Side chain changes in a nanobody against a bacterial dehydratase

A glutamine at the very end of the target chain marked this site, beside a helical surface of aromatic and acidic side chains. The target was 4a-hydroxytetrahydrobiopterin dehydratase from Bacillaceae, and the binder was a nanobody. All structures and binding outcomes here were computed, and none came from an experiment.

Target sequence: MSDKHKTEDQYEMVPLSQKKLDEALKQSPEWQKVSEQWIAREYKFDNYLDGVYFAKEIGEYAEERQHHPSIKIDYKKVTIKISSWRAKGITELDIEMIKDFDSIYEQ

Starting nanobody: EVQLVESGGGLVQPGGSLTLSCAASGFTLSYRSTAWYRQAPGKKRELVAGIEGNGGTNYDDSVKGRFTISRDNAKNSVYLQMNSLRAEDTAVYYCARRRYSDDGKASFVWGQGTLVTVSS

The two are predicted to dock like this:
Amino acid sequence: MSDKHKTEDQYEMVPLSQKKLDEALKQSPEWQKVSEQWIAREYKFDNYLDGVYFAKEIGEYAEERQHHPSIKIDYKKVTIKISSWRAKGITELDIEMIKDFDSIYEQ
Amino acid sequence: EVQLVESGGGLVQPGGSLTLSCAASGFTLSYRSTAWYRQAPGKKRELVAGIEGNGGTNYDDSVKGRFTISRDNAKNSVYLQMNSLRAEDTAVYYCARRRYSDDGKASFVWGQGTLVTVSS
């Protein structure tokens, strides 16, 4: 099967302005800016192993996209933090990926 | 988009066997709690068997010793082996996968169902 997602190397590395980032995050309201270059979300779980399994699914997806977030597991809480290092900010790739992260959690 | 597709239902005589399959597309089943439910005509959907992310299994008392749930991670599939089938096992069987986002309500993705009929 062909890969249906673009990888980081195929994206234009142009960071969103802060105004455009704010607008994009309206579509992903659980995600917050945690610095000029990074956005993050906390995900909560009923039990510890669901969080671990979620982190594995996120990691597999990130590997497919060749763009990797920070993943932190604190008991029943998983924090995902993402940035586009080459762009020194948040790109359209990041915005697309956080929607998919949310879908993994919600579906 | 996550989809669950059940298969393997059909008509079988009492005492017979069937294997139901639940294939997932979109995201994997390998670490998610997955269960088989069934619904007979005029009755509520009821839990039959479940398999947890860690591989632990559970069964309704009415099927213990006759039904076995299993998972094949390579095929992204969960199976229900049904042996010693009885007329009361006649139902539509549904595969269900638990969502990670649980707000205290039933949080499952459901398949379309596969009909099992046990009749002479």

At the start, Tyr100 in the binder's CDR3 loop lay against target Phe45, Asp50, Tyr53, Phe54, Glu57 and Tyr105, while CDR1 and CDR3 both reached the terminal Gln107. Each mutant was made from, and compared with, the best design so far, called the parent sequence.

The first change, Tyr31→Ile, was predicted to destabilize binding. This CDR1 tyrosine had rested on target Tyr53 and Lys56, hydrogen bonding to the lysine. Isoleucine has neither ring nor hydroxyl, which may explain the loss, although the mutant could not be placed reliably.

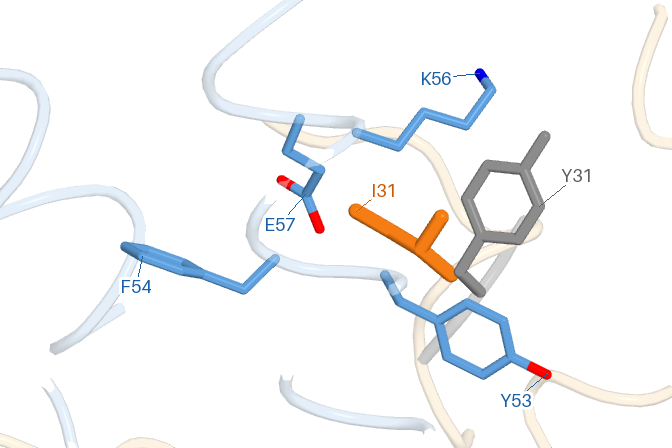
Tyr31→Ile on the parent pose, with the old side chain gray, the new one orange, and target Tyr53, Phe54, Lys56 and Glu57 blue. The close-ups each come from a single predicted structure, whose polar contacts are dashed; the text counts only contacts that most of the models share.

With Arg32→Thr, affinity was expected to fall sharply. Arg32, also in CDR1, had formed a salt bridge with target Glu57 and hydrogen bonds to the backbone of target Ile104 and Gln107. No dependable pose emerged, and a short, neutral threonine presumably could not span those partners.

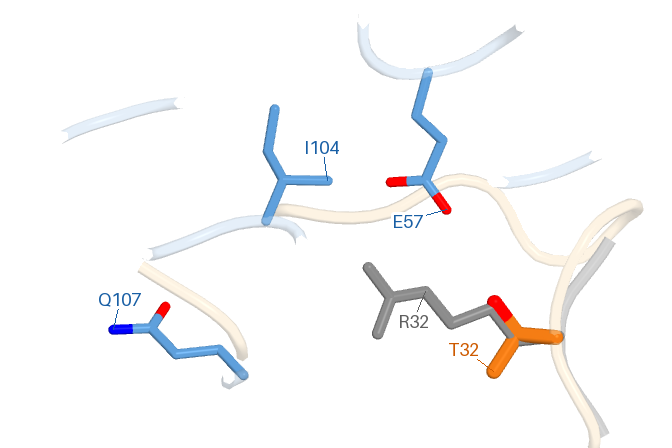
Arg32→Thr on the parent pose, beside target Glu57, Ile104 and Gln107.

The Arg32→Ser mutant looked like a far weaker binder than the parent sequence in the prediction. Its placement was also uncertain. Serine lacks threonine's branching, so the shared problem was probably the missing reach and charge of arginine.

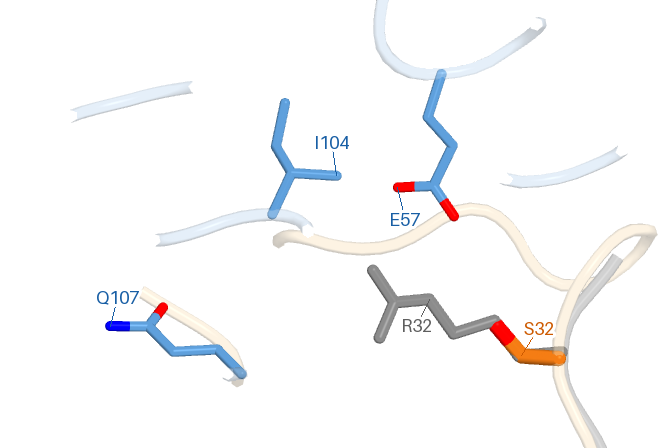
Arg32→Ser on the parent pose, near target Glu57, Ile104 and Gln107.

Next came Arg97→Lys + Arg98→Asn, and predicted affinity worsened greatly. In CDR3, Arg97 had hydrogen bonded to the backbone of target Gln107, and Arg98 had paired with target Asp50. Lysine keeps the charge without the guanidinium group, and asparagine loses both. Without a trustworthy pose, neither change could be singled out.

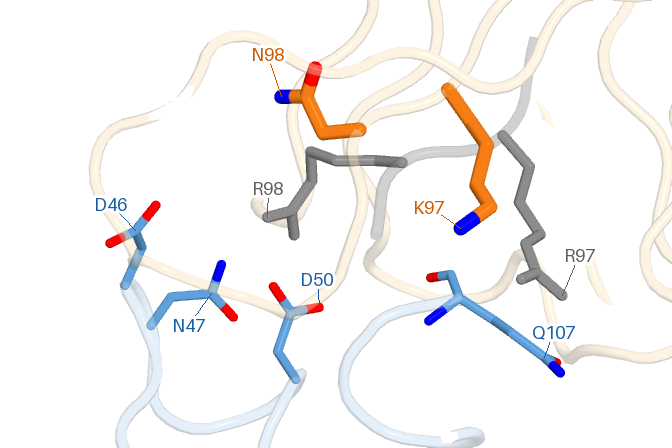
Arg97→Lys + Arg98→Asn with target Asp46, Asn47, Asp50 and Gln107.

Between Tyr31→Arg and the parent sequence, the computed advantage went to the parent. The arginine traded target Tyr53 and Lys56 for packing on Glu57 and a salt bridge with Glu64. The binder shifted, and its Arg99 lost hold of target Glu106, so the new ion pair apparently did not repay what was given up.

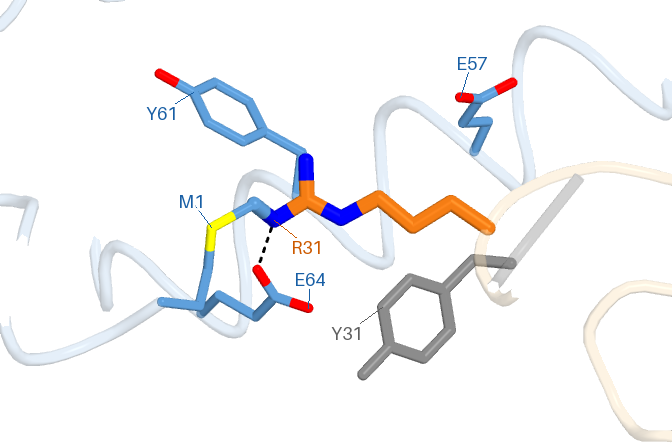
Tyr31→Arg with the old binder laid onto the new pose, near target Glu57, Tyr61 and Glu64.

According to the structural model, Phe27→Leu greatly increased binding. The CDR1 phenylalanine had leaned on target Ile104, whereas the smaller leucine made no lasting contact, and binder Val109 also came away from target Gln107. These contacts did not explain the gain. Leu27 was carried forward in the new parent sequence.

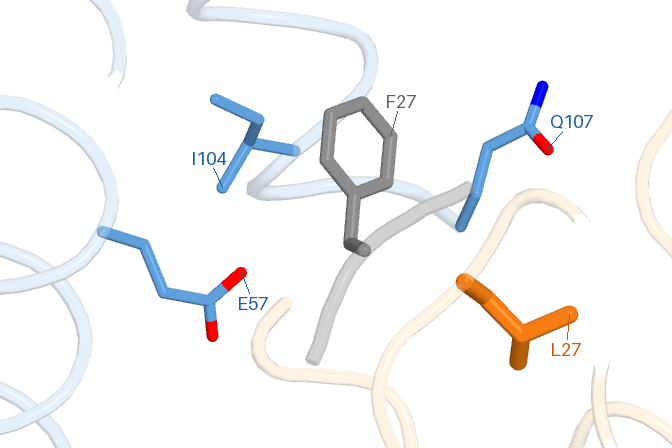
Phe27→Leu with target Glu57, Ile104 and Gln107.

For Arg99→Asn, the predicted verdict was roughly neutral. At this CDR3 position, asparagine kept the hydrogen bond to the backbone of target Glu106 and the packing against Glu106 and Gln107, suggesting that a neutral amide was enough. The parent sequence retained Arg99.

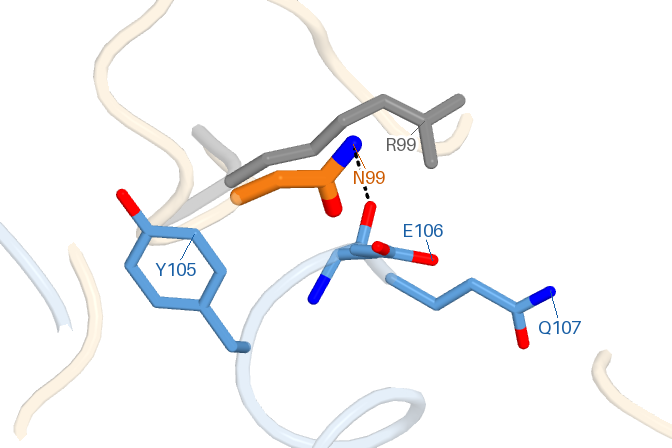
Arg99→Asn beside target Tyr105, Glu106 and Gln107.

With Arg97→Asn, a large drop in affinity was expected. The mutant had no convincing pose, and asparagine was probably too short to reach the backbone of target Gln107 as arginine had.

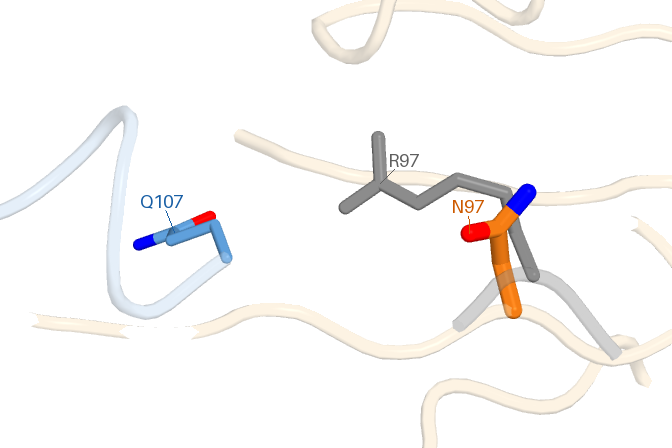
Arg97→Asn on the parent pose, with target Gln107.

The Ser101→Arg + Ala106→Gly mutant looked like a better binder than the parent sequence in the model. In CDR3, Ser101 had touched target Tyr105 and shared a backbone hydrogen bond with it. Arg101 lost that bond but lay along target Tyr105 and Glu106, forming a salt bridge with the glutamate. Binder residue 106 made no steady contact before or after, though glycine may have freed the loop, so the credit could not be divided. The pose shifted, pairing binder Glu52 with target Lys56, albeit near the like charge of Glu60, and taking binder Tyr31 off target Tyr53. Both changes entered the parent sequence.

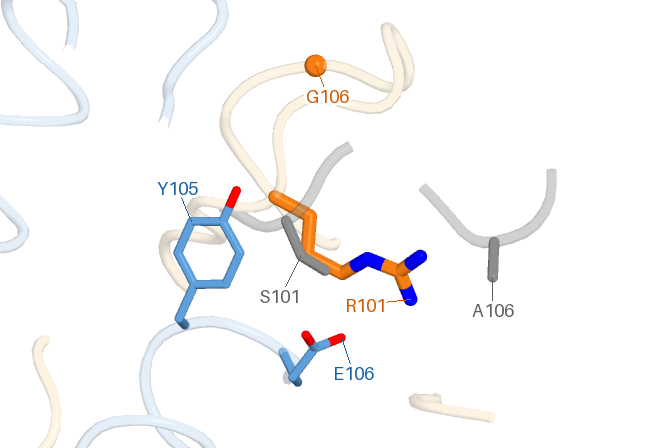
Ser101→Arg + Ala106→Gly with target Tyr105 and Glu106.

Arg98→Phe + Ser107→Arg followed, and computed affinity worsened severely. In the parent's CDR3, Arg98 now rested on target Tyr53, and Ser107 hydrogen bonded to target Asp50. A rigid ring or a bulky arginine may have fitted poorly, but the complex was too uncertain to say.

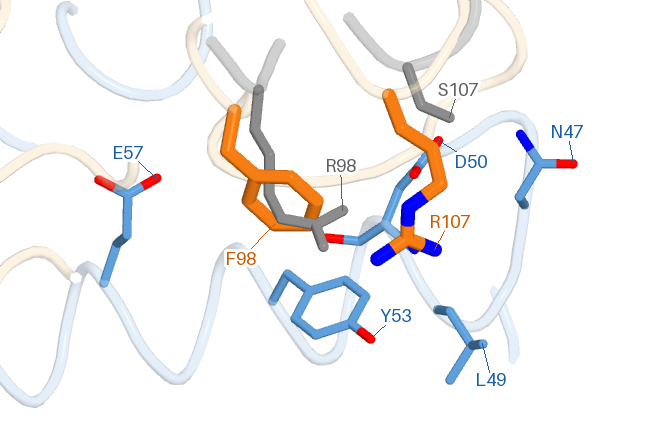
Arg98→Phe + Ser107→Arg on the parent pose, near target Asn47, Asp50 and Tyr53.

Against Arg32→Lys + Tyr100→Thr, the parent sequence held a large predicted advantage. Binder Arg32 and Tyr100 had both bonded to target Glu57, and the tyrosine had covered the aromatic patch. Threonine could hardly fill that space, though the lysine may also have contributed. No reliable pose was found.

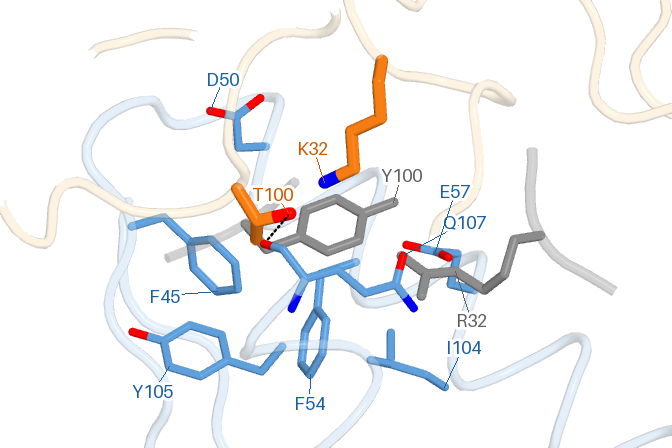
Arg32→Lys + Tyr100→Thr among target Phe45, Phe54, Glu57, Ile104 and Tyr105.

In the model, Gly104→Ser decreased binding. The backbone of this CDR3 glycine had hydrogen bonded to target Asp46, whereas serine held no steady contact. The binder moved, and its Glu52 parted from target Lys56. Glycine may have allowed a turn that serine disfavored.

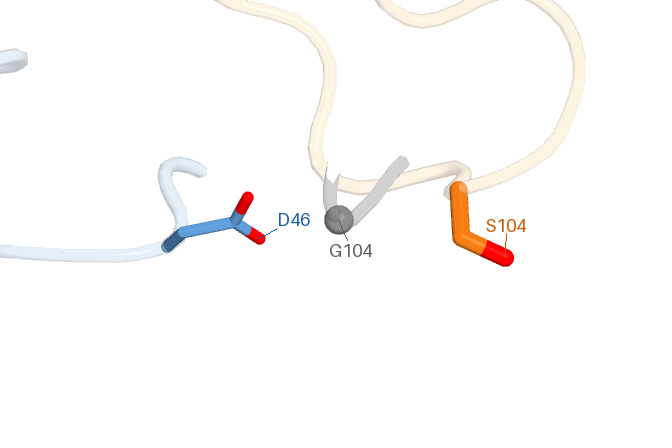
Gly104→Ser beside target Asp46.

Arg32→Lys + Arg101→Asn was predicted to be strongly destabilizing for binding. The arginines had formed salt bridges with target Glu57 and Glu106, respectively. Asparagine cannot make such a pair and lysine offers a different geometry, but their separate effects, like the pose, remained unresolved.

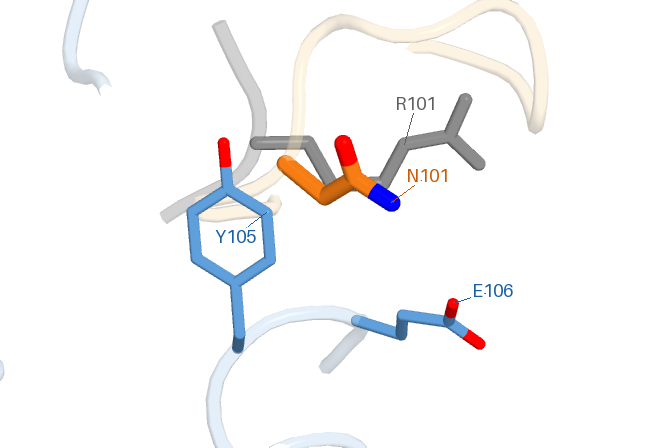
Arg101→Asn with target Tyr105 and Glu106.

With Arg98→Gln + Asp103→Arg, affinity was expected to decrease. Gln98 lost the arginine's contact with target Tyr53. In CDR3, Asp103 had sat near the like charge of target Asp46, yet Arg103 found no salt bridge and only grazed target Tyr105 in a shifted pose. Any relief of repulsion was apparently outweighed.

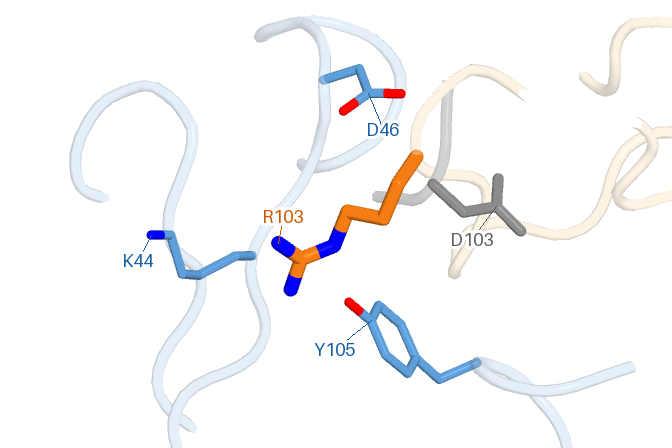
Asp103→Arg near target Lys44, Asp46 and Tyr105.

The Arg97→Asn + Tyr100→Phe mutant was modelled as a worse binder than the parent sequence. Phe100 kept most of the ring's packing but, lacking a hydroxyl, lost the hydrogen bond to target Glu57. Asn97 no longer held target Gln107, and binder Arg32 lost its salt bridge. The penalty was milder than for Arg97→Asn alone, but the parent differed, so the hydroxyl's own worth stayed unclear.

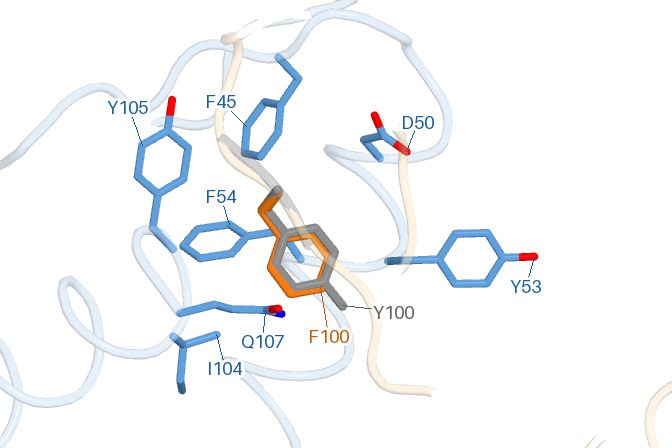
Tyr100→Phe among target Phe45, Tyr53, Phe54, Ile104 and Tyr105.

Then came Tyr31→His + Tyr100→Ile, and predicted affinity fell steeply. Binder residue 31 moved from target Lys4 to Tyr53 as the pose changed. Ile100 gained a backbone hydrogen bond with target Gln107 but packed only against Phe45 and Tyr105. A branched aliphatic side chain seemed a poor substitute for the broad ring, although the histidine may have shared the blame.

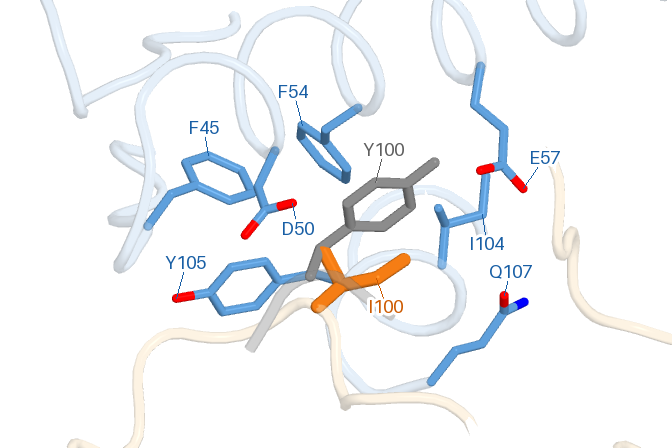
Tyr100→Ile with target Phe45, Phe54, Glu57, Tyr105 and Gln107.

Leu27→Asn + Tyr31→Leu against the parent sequence was roughly a tie in predicted binding. Leu27 had brushed target Gln107, and Asn27 brushed both it and target Ser103, while Leu31 lost the contact with target Lys4. The binder shifted, giving up its Arg32 salt bridge and Arg97 hydrogen bond. In possible compensation, binder Leu29 settled on target Asp100 and Ile104, and binder Ser30 hydrogen bonded to target Gln107. Neither change was kept.

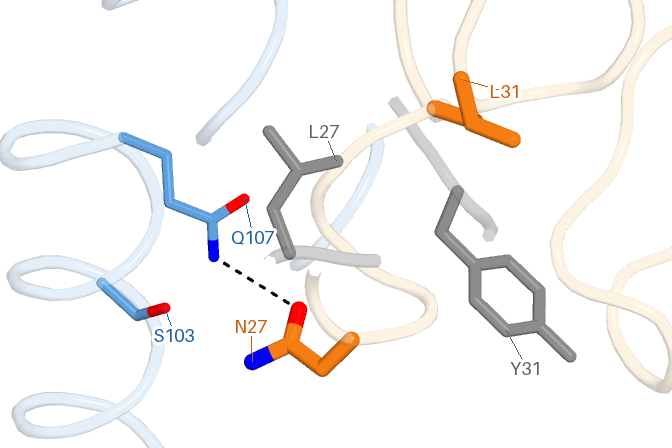
Leu27→Asn + Tyr31→Leu with the old binder laid onto the new pose, near target Ser103 and Gln107.

The best design overall carried Phe27→Leu + Ser101→Arg + Ala106→Gly. It was predicted to bind far better than the start, with moderate confidence in its interface.

Final nanobody: EVQLVESGGGLVQPGGSLTLSCAASGLTLSYRSTAWYRQAPGKKRELVAGIEGNGGTNYDDSVKGRFTISRDNAKNSVYLQMNSLRAEDTAVYYCARRRYRDDGKGSFVWGQGTLVTVSS

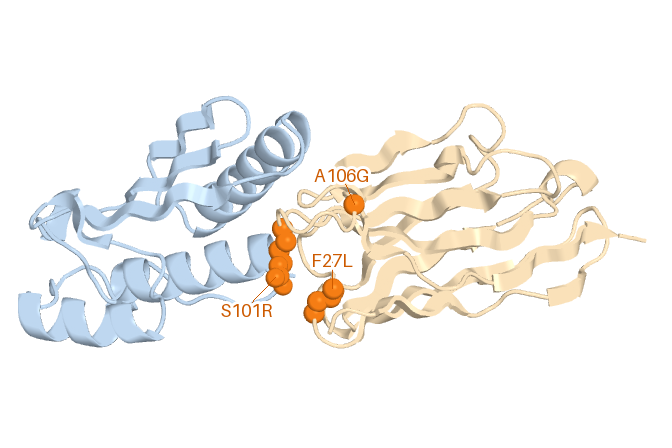
The final complex, with the target pale blue, the binder pale orange and the side chains that differ from the start as orange spheres.

The predictions favored a binder with an aromatic center and a largely basic rim. At the center, Tyr100 covered target Phe45, Tyr53, Phe54, Ile104 and Tyr105 and hydrogen bonded to Glu57. Around it they favored long arginines, with binder Arg32 on target Glu57, Arg97 on the Gln107 backbone, Arg98 on Tyr53 and Arg101, introduced together with Gly106, on Glu106. They also preferred leucine to phenylalanine at binder position 27 and glycine to serine at 104. Binder position 99 tolerated asparagine, while replacing Tyr31 broke even only with leucine alongside Asn27. The changes they disfavored were shortening Arg32 or Arg97 and, judging from paired changes only, removing the ring at 100 or replacing Arg98. Positive charge alone did not seem to satisfy this acidic site, since mutants with arginine at binder position 31, 103 or 107 were all predicted to bind less well.